Scientist: The target is a tail protein from a viral metagenome: MADCIVSQITQNLKDRLESLSTYGGTPTVELSRLFLNINDRYPYIEIIGPAVEVETQTHQVTDSKLEYMIKYYINVNDENETENGEITYLTRNVAADIIKHIMNDVSRGNLAQNTKATEYGCDFEIVGEDVEFFVYVVIEIQALIEATDPYLIG

The starting minibinder is: SEERKKFMEELKEVQEEIKEIREENKEEMAKAKSSEEKRRVKMRYFREIEPKVSSIARKYIELKRKES

Backbone model:
Amino acid sequence: MADCIVSQITQNLKDRLESLSTYGGTPTVELSRLFLNINDRYPYIEIIGPAVEVETQTHQVTDSKLEYMIKYYINVNDENETENGEITYLTRNVAADIIKHIMNDVSRGNLAQNTKATEYGCDFEIVGEDVEFFVYVVIEIQALIEATDPYLIG
Amino acid sequence: SEERKKFMEELKEVQEEIKEIREENKEEMAKAKSSEEKRRVKMRYFREIEPKVSSIARKYIELKRKES
């Protein structure tokens, strides 16, 4: 089955991130986290989204904004954390590496009009009796899609 | 483990503190009218949230060392 434009853009982003090289090496990248435990999966990225917002629509073209969150899970047991002293240095460098890597191709292989990064930071989530830390980067992709057929570029 | 239990209690407290800061930030962002006001609100993350996350990460590293 052929994928709709939104799914093709999402896959392009996943494929691009699978070649990322940063602090923890080359990550495993998943579009949906189905399992609670990632202990053996570091370095690990989960792509959340897209949240799709229609900005304008004509009879022929829908101009859509696709918002993704890229969550790069940090293995805080890494000895580099001890030597460098701060998760904040990791956050800035990991976010920069992610942004640089994604921005190499702003058109998503000619599927989209633009890609930009709008926010980054770090946070944590409580998982049972444990905690997971991550860097997040928010990505916005602007896509023109045919108004009557979401499988076709507009 | 009593030490892990104490850490998880602190973690929940810090998580709630961060949630409150994000809620306040959201309210301030909705009221912000100028680029400067918006920039000031965004800088709150770096001043208040990021250090809390960093502190928790360091404590977690210490906990894991004691457990190993």
């Amino acid at each position: 089955m052929a994928d709709c434009i939104v799914s093709q853009i999402t896959q392009n982003l996943k494929d691009r991130l699978e070649s990322l090289s940063t602090y923890g090496g080359t990550p495993t990248v998943e579009l949906s986290r189905l399992f609670l435990n990632i202990n053996d999966r570091y370095p690990y990225i989960e792509i959340i989204g897209p949240a799709v917002e229609v900005e304008t629509q004509t009879h022929q073209v829908t101009d859509s904004k696709l918002e993704y969150m890229i969550k790069y899970y940090i293995n805080v047991n890494d000895e580099n954390e001890t030597e460098n002293g701060e998760i904040t240095y990791l956050t800035r460098n990991v976010a920069a590496d992610i942004i640089k890597h994604i921005m190499n191709d702003v058109s998503r292989g000619n599927l989209a009009q633009n890609t930009k990064a709008t926010e980054y930071g770090c946070d944590f989530e409580i998982v049972g009796e444990d905690v997971e830390f991550f860097v997040y980067v928010v990505i916005e992709i602007q896509a023109l899609i045919e108004a009557t057929d979401p499988y076709l570029i507009g | 483990s009593e030490e892990r239990k104490k850490f998880m209690e602190e973690l929940k407290e810090v998580q709630e503190e961060i949630k409150e800061i994000r809620e306040e930030n959201k309210e301030e962002m909705a009221k912000a009218k100028s680029s400067e006001e918006k920039r000031r609100v965004k800088m709150r993350y770096f001043r208040e949230i990021e250090p809390k996350v960093s502190s928790i990460a360091r404590k977690y590293i210490e906990l894991k060392r004691k457990e190993s």

Colleague: All structures and binding outcomes here are computed predictions, not measurements.

Scientist: The first trial makes binder edits K12R, I18V and A57Q. K12 touches target I126, I18 target F124, and A57 target I87 and F133. How would affinity compare with the starting parent's?

Colleague: Predicted affinity is lower. R12 pairs with target E129 and Q57 hydrogen-bonds to target I87's backbone, but V18 leaves target F124, and binder Y45 loses its contacts. Those losses may outweigh the gains.

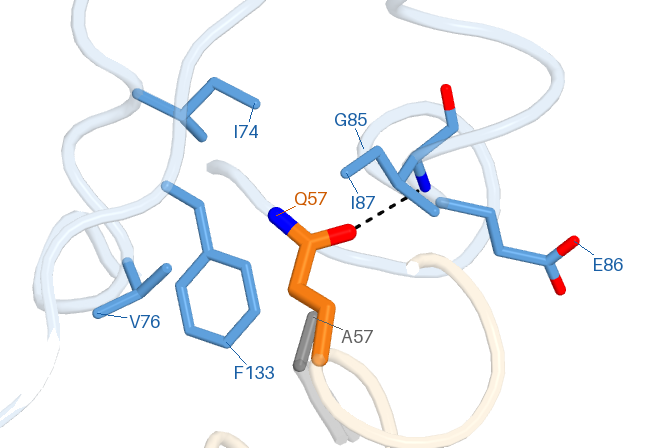
A57Q near target I87 and F133, with the old side chain gray, the new orange and target residues blue. These views use one predicted model apiece and draw its polar contacts as dashes; the text counts only contacts that most of the models share.

Scientist: Is binding looser after I18V, E48Q and I56L? I18 touches target F124, I56 target F133, and E48 nothing consistently.

Colleague: Yes, looser in the prediction. L56 reaches both phenylalanines, but V18 only grazes target F124 and binder Y45 again disengages. The shared I18V is a suspect, though never tested alone.

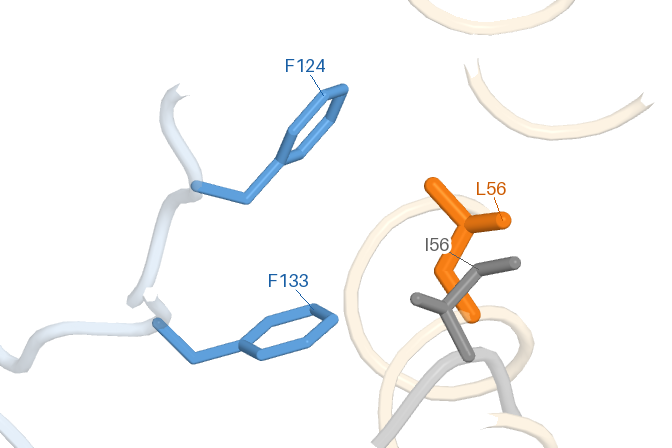
I56L beside target F124 and F133.

Scientist: What impact do R22N, S54A and K64R have? R22 pairs with target D123, S54 grazes target I87 and T88, and K64 grazes target N77.

Colleague: Negative, by prediction. A54 keeps its light contacts, while N22 and R64 have no steady partner. Short, neutral asparagine cannot keep the salt bridge, probably the main cost.

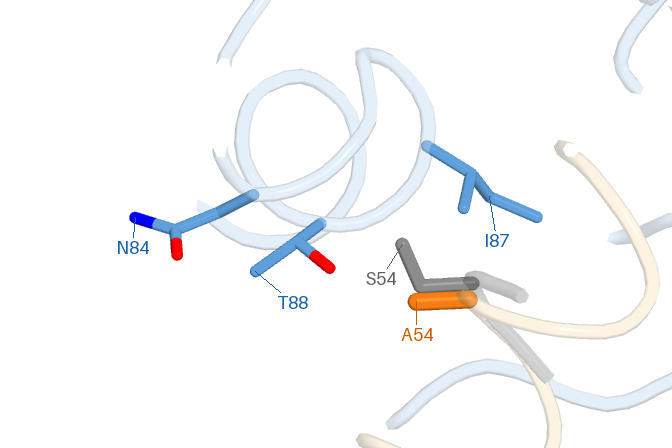
S54A near target I87 and T88.

Scientist: Any penalty from L11F, K12I and V53F? L11 rests against target F124, I126 and V131, K12 against target I126, and V53 against target C122 through F124.

Colleague: Yes, a large predicted penalty, with no reliable placement of the binder. Two new rings may crowd the target's strands.

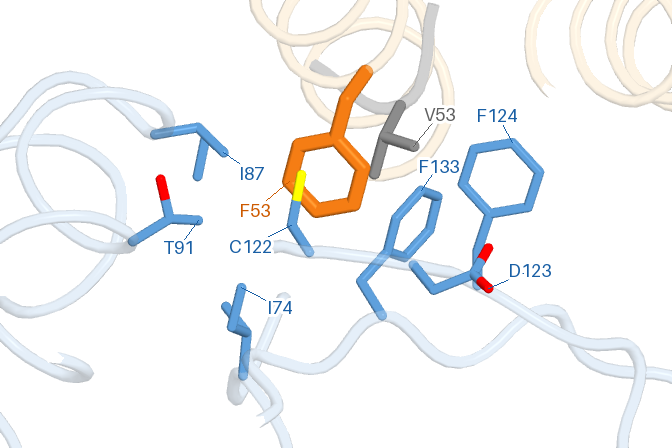
V53F near target C122, F124 and F133.

Scientist: Predict engagement after L11R, I18L and V53I. All three original residues touch target F124.

Colleague: Probably far weaker. L18 and I53 keep their partners, while R11 leaves target F124 and hydrogen-bonds to the backbone of target G128 and D130. Putting charge in a hydrophobic patch may cost more than those bonds repay.

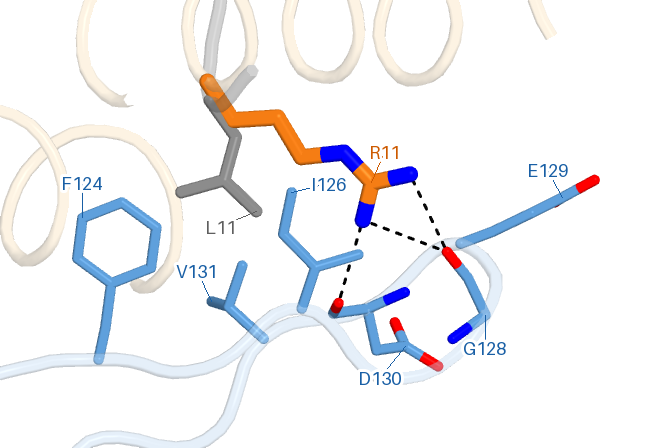
L11R among target I126, G128, D130 and V131.

Scientist: What's the verdict on L11Y, V53R and Y60R? L11 and V53 share target F124. Y60 covers target V76, V131 and F133 and hydrogen-bonds to target D130.

Colleague: Unfavorable: far weaker predicted binding, with no dependable bound structure. Added bulk and charge plausibly disrupt the hydrophobic contacts.

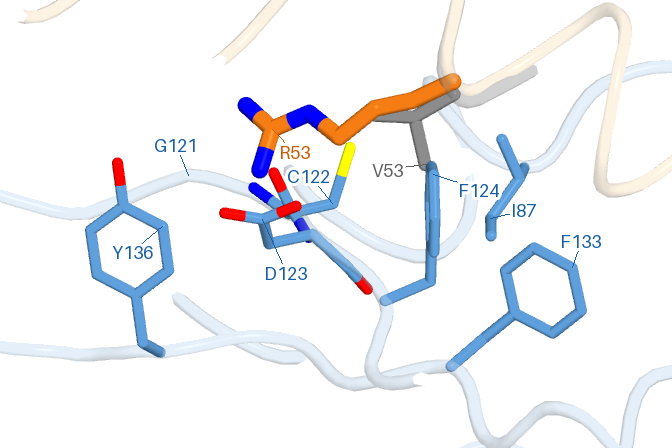
V53R laid onto the parent's pose, near target C122, D123 and F124.

Scientist: Imagine R4N, R22F and Y60I. R4 bonds to target D130 and E129's backbone, R22 to target D123, and Y60 to target D130. How would affinity compare?

Colleague: It is predicted to be far lower, and the binder's position is uncertain. The replacements cannot supply either salt bridge or tyrosine's hydroxyl, which may explain it.

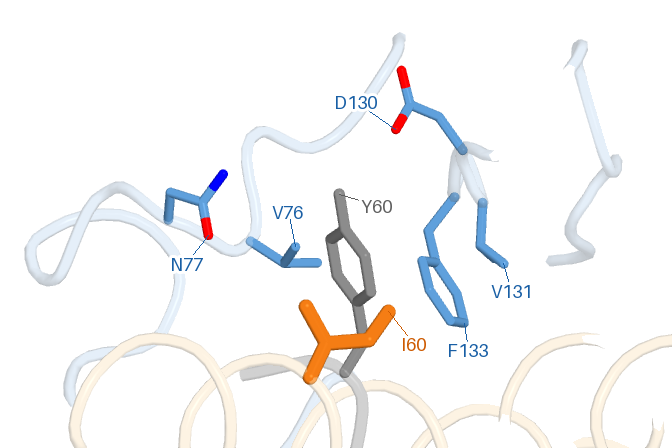
Y60I near target V76, D130 and V131.

Scientist: Would K12Y, E50L and Y60L loosen binding? K12 touches target I126, E50 touches target T88 and pairs with target R92, and Y60 bonds to target D130.

Colleague: Yes, greatly, the prediction says. All three keep their packing partners, but the salt bridge and hydrogen bond vanish, suggesting that packing cannot replace those polar links.

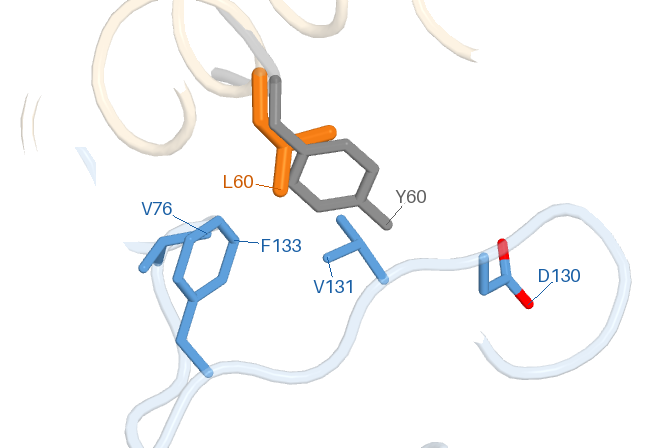
Y60L beside target V76, D130 and F133.

Scientist: How would you describe the impact of L11Y, R22N and K64L? L11 sits against target F124, I126 and V131, R22 pairs with target D123, and K64 brushes target N77.

Colleague: Most likely strongly negative. No trustworthy bound arrangement emerges, so crowding by Y11 and loss of R22's salt bridge are only plausible causes.

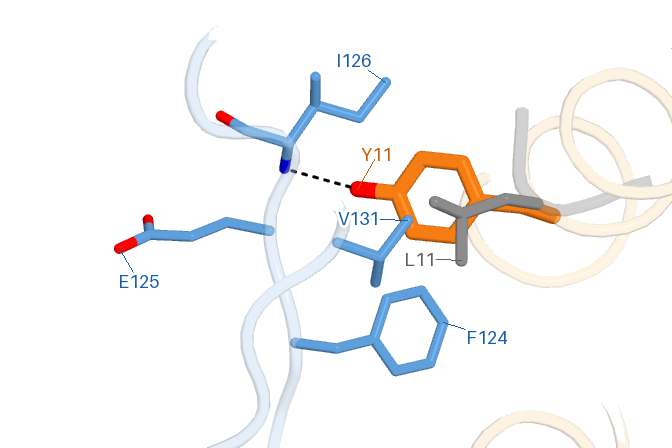
L11Y near target F124, I126 and V131.

Scientist: Any penalty from N25K, R40A and I56L? N25 and R40 lack steady partners, and I56 touches target F133.

Colleague: None; it's a predicted bonus, and this becomes the parent. K25 forms a salt bridge with target E119, and L56 spans target F124 and F133. A40 stays unengaged. Binder K42, F46 and I61 gain contacts while F7, I18 and Y45 lose some. The charge pair and leucine's reach may both help, though I56L also appeared in a losing trial.

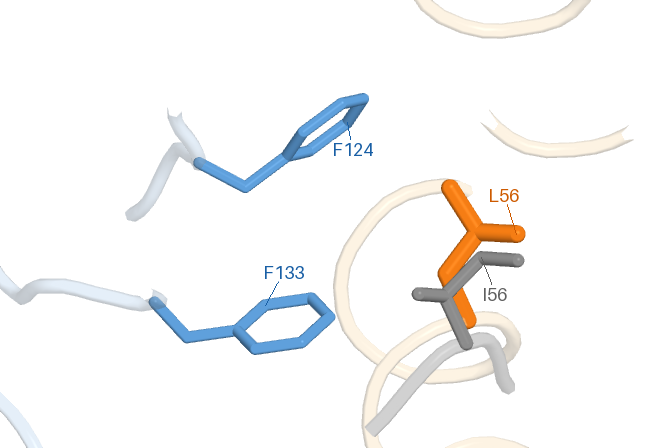
I56L against target F124 and F133.

Scientist: What happens to engagement with E50R, I61Q and K64D? E50 now grazes target T88 and C122, I61 contacts target V76, T82 and G85, and K64 brushes target N77.

Colleague: It probably weakens sharply. Q61 hydrogen-bonds to target V76's backbone and D64 touches target N77, but R50 sits near positive target R92, and binder R58 loses its salt bridge to target E86. Repulsion and poorer loop packing could both contribute.

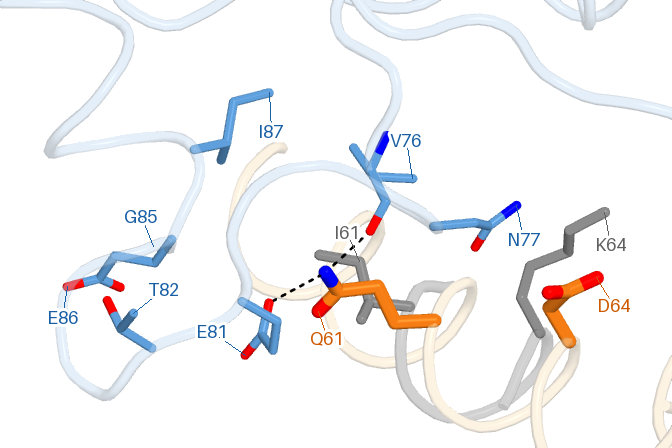
I61Q and K64D near target V76, N77 and T82.

Scientist: Your verdict on R4K, V53M and R65K? R4 bonds to target E129 and D130, V53 contacts target C122 through F124 and F133, and R65 skims target T82.

Colleague: Unfavorable, with far weaker modelled binding. K4 keeps the salt bridge but loses the backbone bond, and K65 has no steady contact. M53 retains valine's partners, though its longer chain may fit poorly.

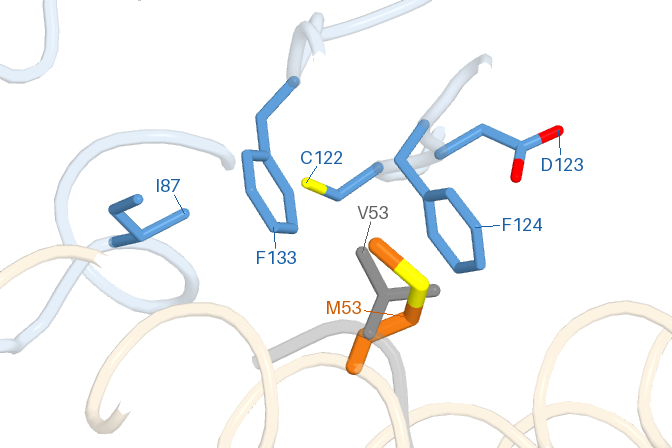
V53M beside target C122, F124 and F133.

Scientist: Suppose only K12R, V53S and K64A change. K12 now skims target I126, K64 skims target N77, and V53 has those same strand contacts. How does affinity compare?

Colleague: Expected affinity is far lower, with no convincing placement. Small, polar serine may leave valine's hydrophobic space unfilled.

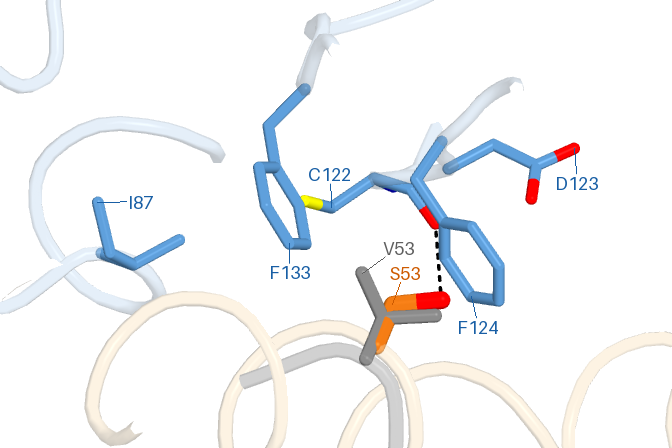
V53S near target C122, F124 and F133.

Scientist: Is the target held less tightly after K12R, R47L and S54A? K12 grazes target I126, R47 has no steady partner, and S54 grazes target I87 and T88.

Colleague: No, more tightly by prediction, making this the parent. R12 settles against target I126, L47 stays unengaged, and A54 keeps its light contacts. Arginine's packing and alanine's preference for helices might help, but the contacts explain little.

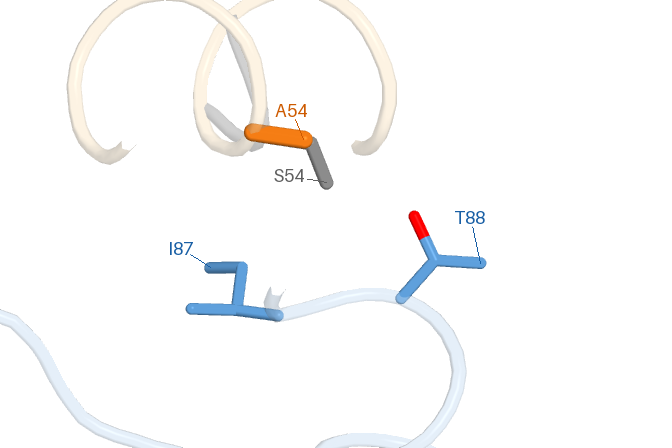
S54A beside target I87 and T88.

Scientist: What is the impact of R22E, E50S and L56Y? R22 pairs with target D123, E50 with target R92, and L56 spans target F124 and F133.

Colleague: Strongly negative, most likely. Both salt bridges go, E22 faces a like charge in target D123, and Y56 only brushes target F133. Charge and shape both appear mismatched.

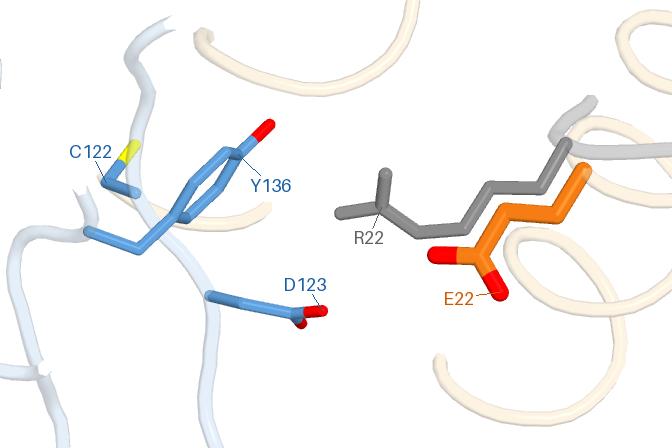
R22E near target D123.

Scientist: Is there a cost to R4M, L56I and A57S? R4 bonds to target E129 and D130, L56 touches target F124 and F133, and A57 target I87 and F133.

Colleague: Yes, a predicted penalty. I56 and S57 keep their partners while M4 disengages, so losing arginine's bonds seems the likeliest cause.

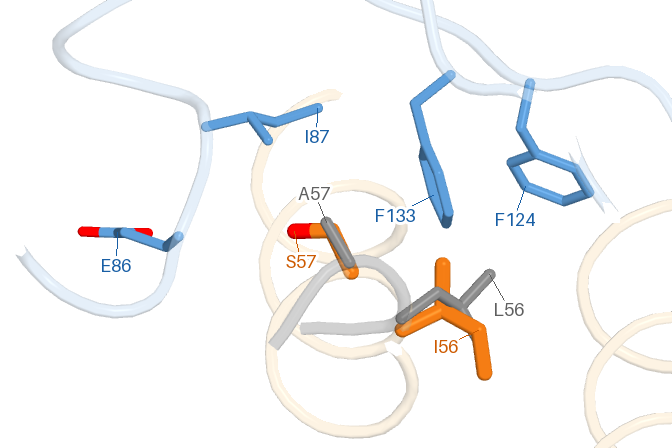
A57S and L56I near target I87, F124 and F133.

Scientist: Predict engagement with M8N, L11F and L56M. M8 lies along target E129 and D130, while L11 and L56 share target F124.

Colleague: Probably much weaker. F11 and M56 retain their partners, but N8 loses contact and binder R4 loses its backbone bond to target E129. Shorter asparagine or bulkier phenylalanine may disturb the fit at that loop.

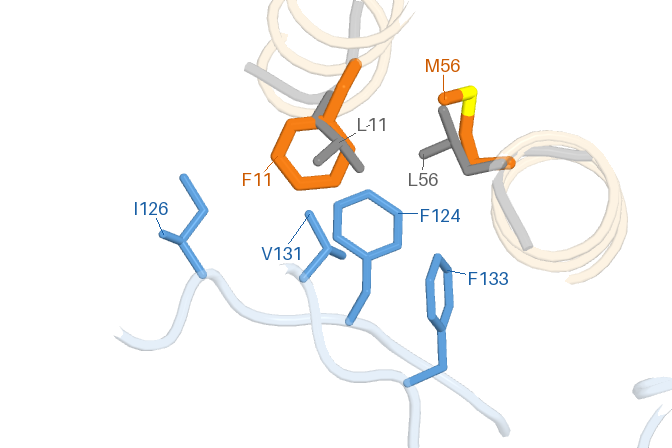
L11F and L56M among target F124, I126, V131 and F133.

Scientist: And the verdict on R4K, M8Q and F46Q? R4 and M8 meet target E129 and D130, and F46 covers target R92, Y120 and G121.

Colleague: Unfavorable: weaker computed binding. K4 disengages, both glutamines make only glancing contact, and binder Y60's hydrogen bond shifts from target D130 to target V131's backbone. Losses on both helices probably add up.

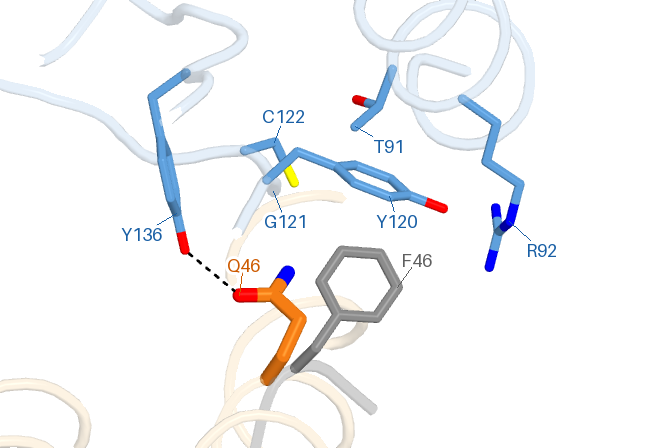
F46Q near target R92, Y120 and G121.

Scientist: Imagine Q15D, A54V and A57F. Q15 touches target F124 and I126, A54 grazes target I87 and T88, and A57 touches target I87 and F133. How would affinity compare?

Colleague: Predicted affinity is roughly unchanged, so the parent stays. D15 keeps its partners, V54 rests on target I87, and F57 additionally reaches target I74. Contacts lost by binder K42 and F46 may offset those gains.

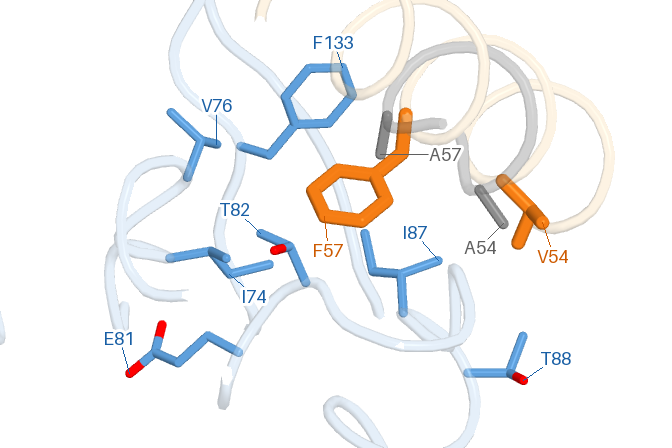
A57F and A54V near target I74, I87 and F133.

Scientist: Which design is best overall?

Colleague: The one carrying K12R, N25K, R40A, R47L, S54A and I56L, predicted to bind far better than the start: SEERKKFMEELREVQEEIKEIREEKKEEMAKAKSSEEKRAVKMRYFLEIEPKVASLARKYIELKRKES

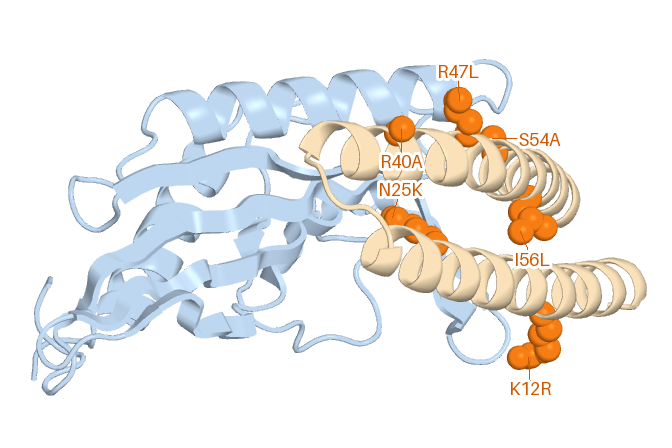
The final complex, with the target pale blue, the binder pale orange and changed side chains as orange spheres.

Scientist: What does this target want from a binder?

Colleague: The predictions favor aliphatic side chains, binder L11, V53 and L56, over the hydrophobic strand surface around target F124 and F133. Binder M8, F46 and I61 extend the packing, and Y60 offers both a ring and a hydroxyl. Around that center, they favor complementary charges: binder R4, R22, K25, E50 and R58 opposite target D130, D123, E119, R92 and E86, respectively.

They argue against removing those pairs, bringing like charges together, or putting rings or polar groups at binder positions 11 and 53, whereas position 57 seems to have room for a ring. Every trial replacing binder L11, E50, V53 or Y60 is predicted to bind far worse, so those look most worth keeping, although no edit is tested alone.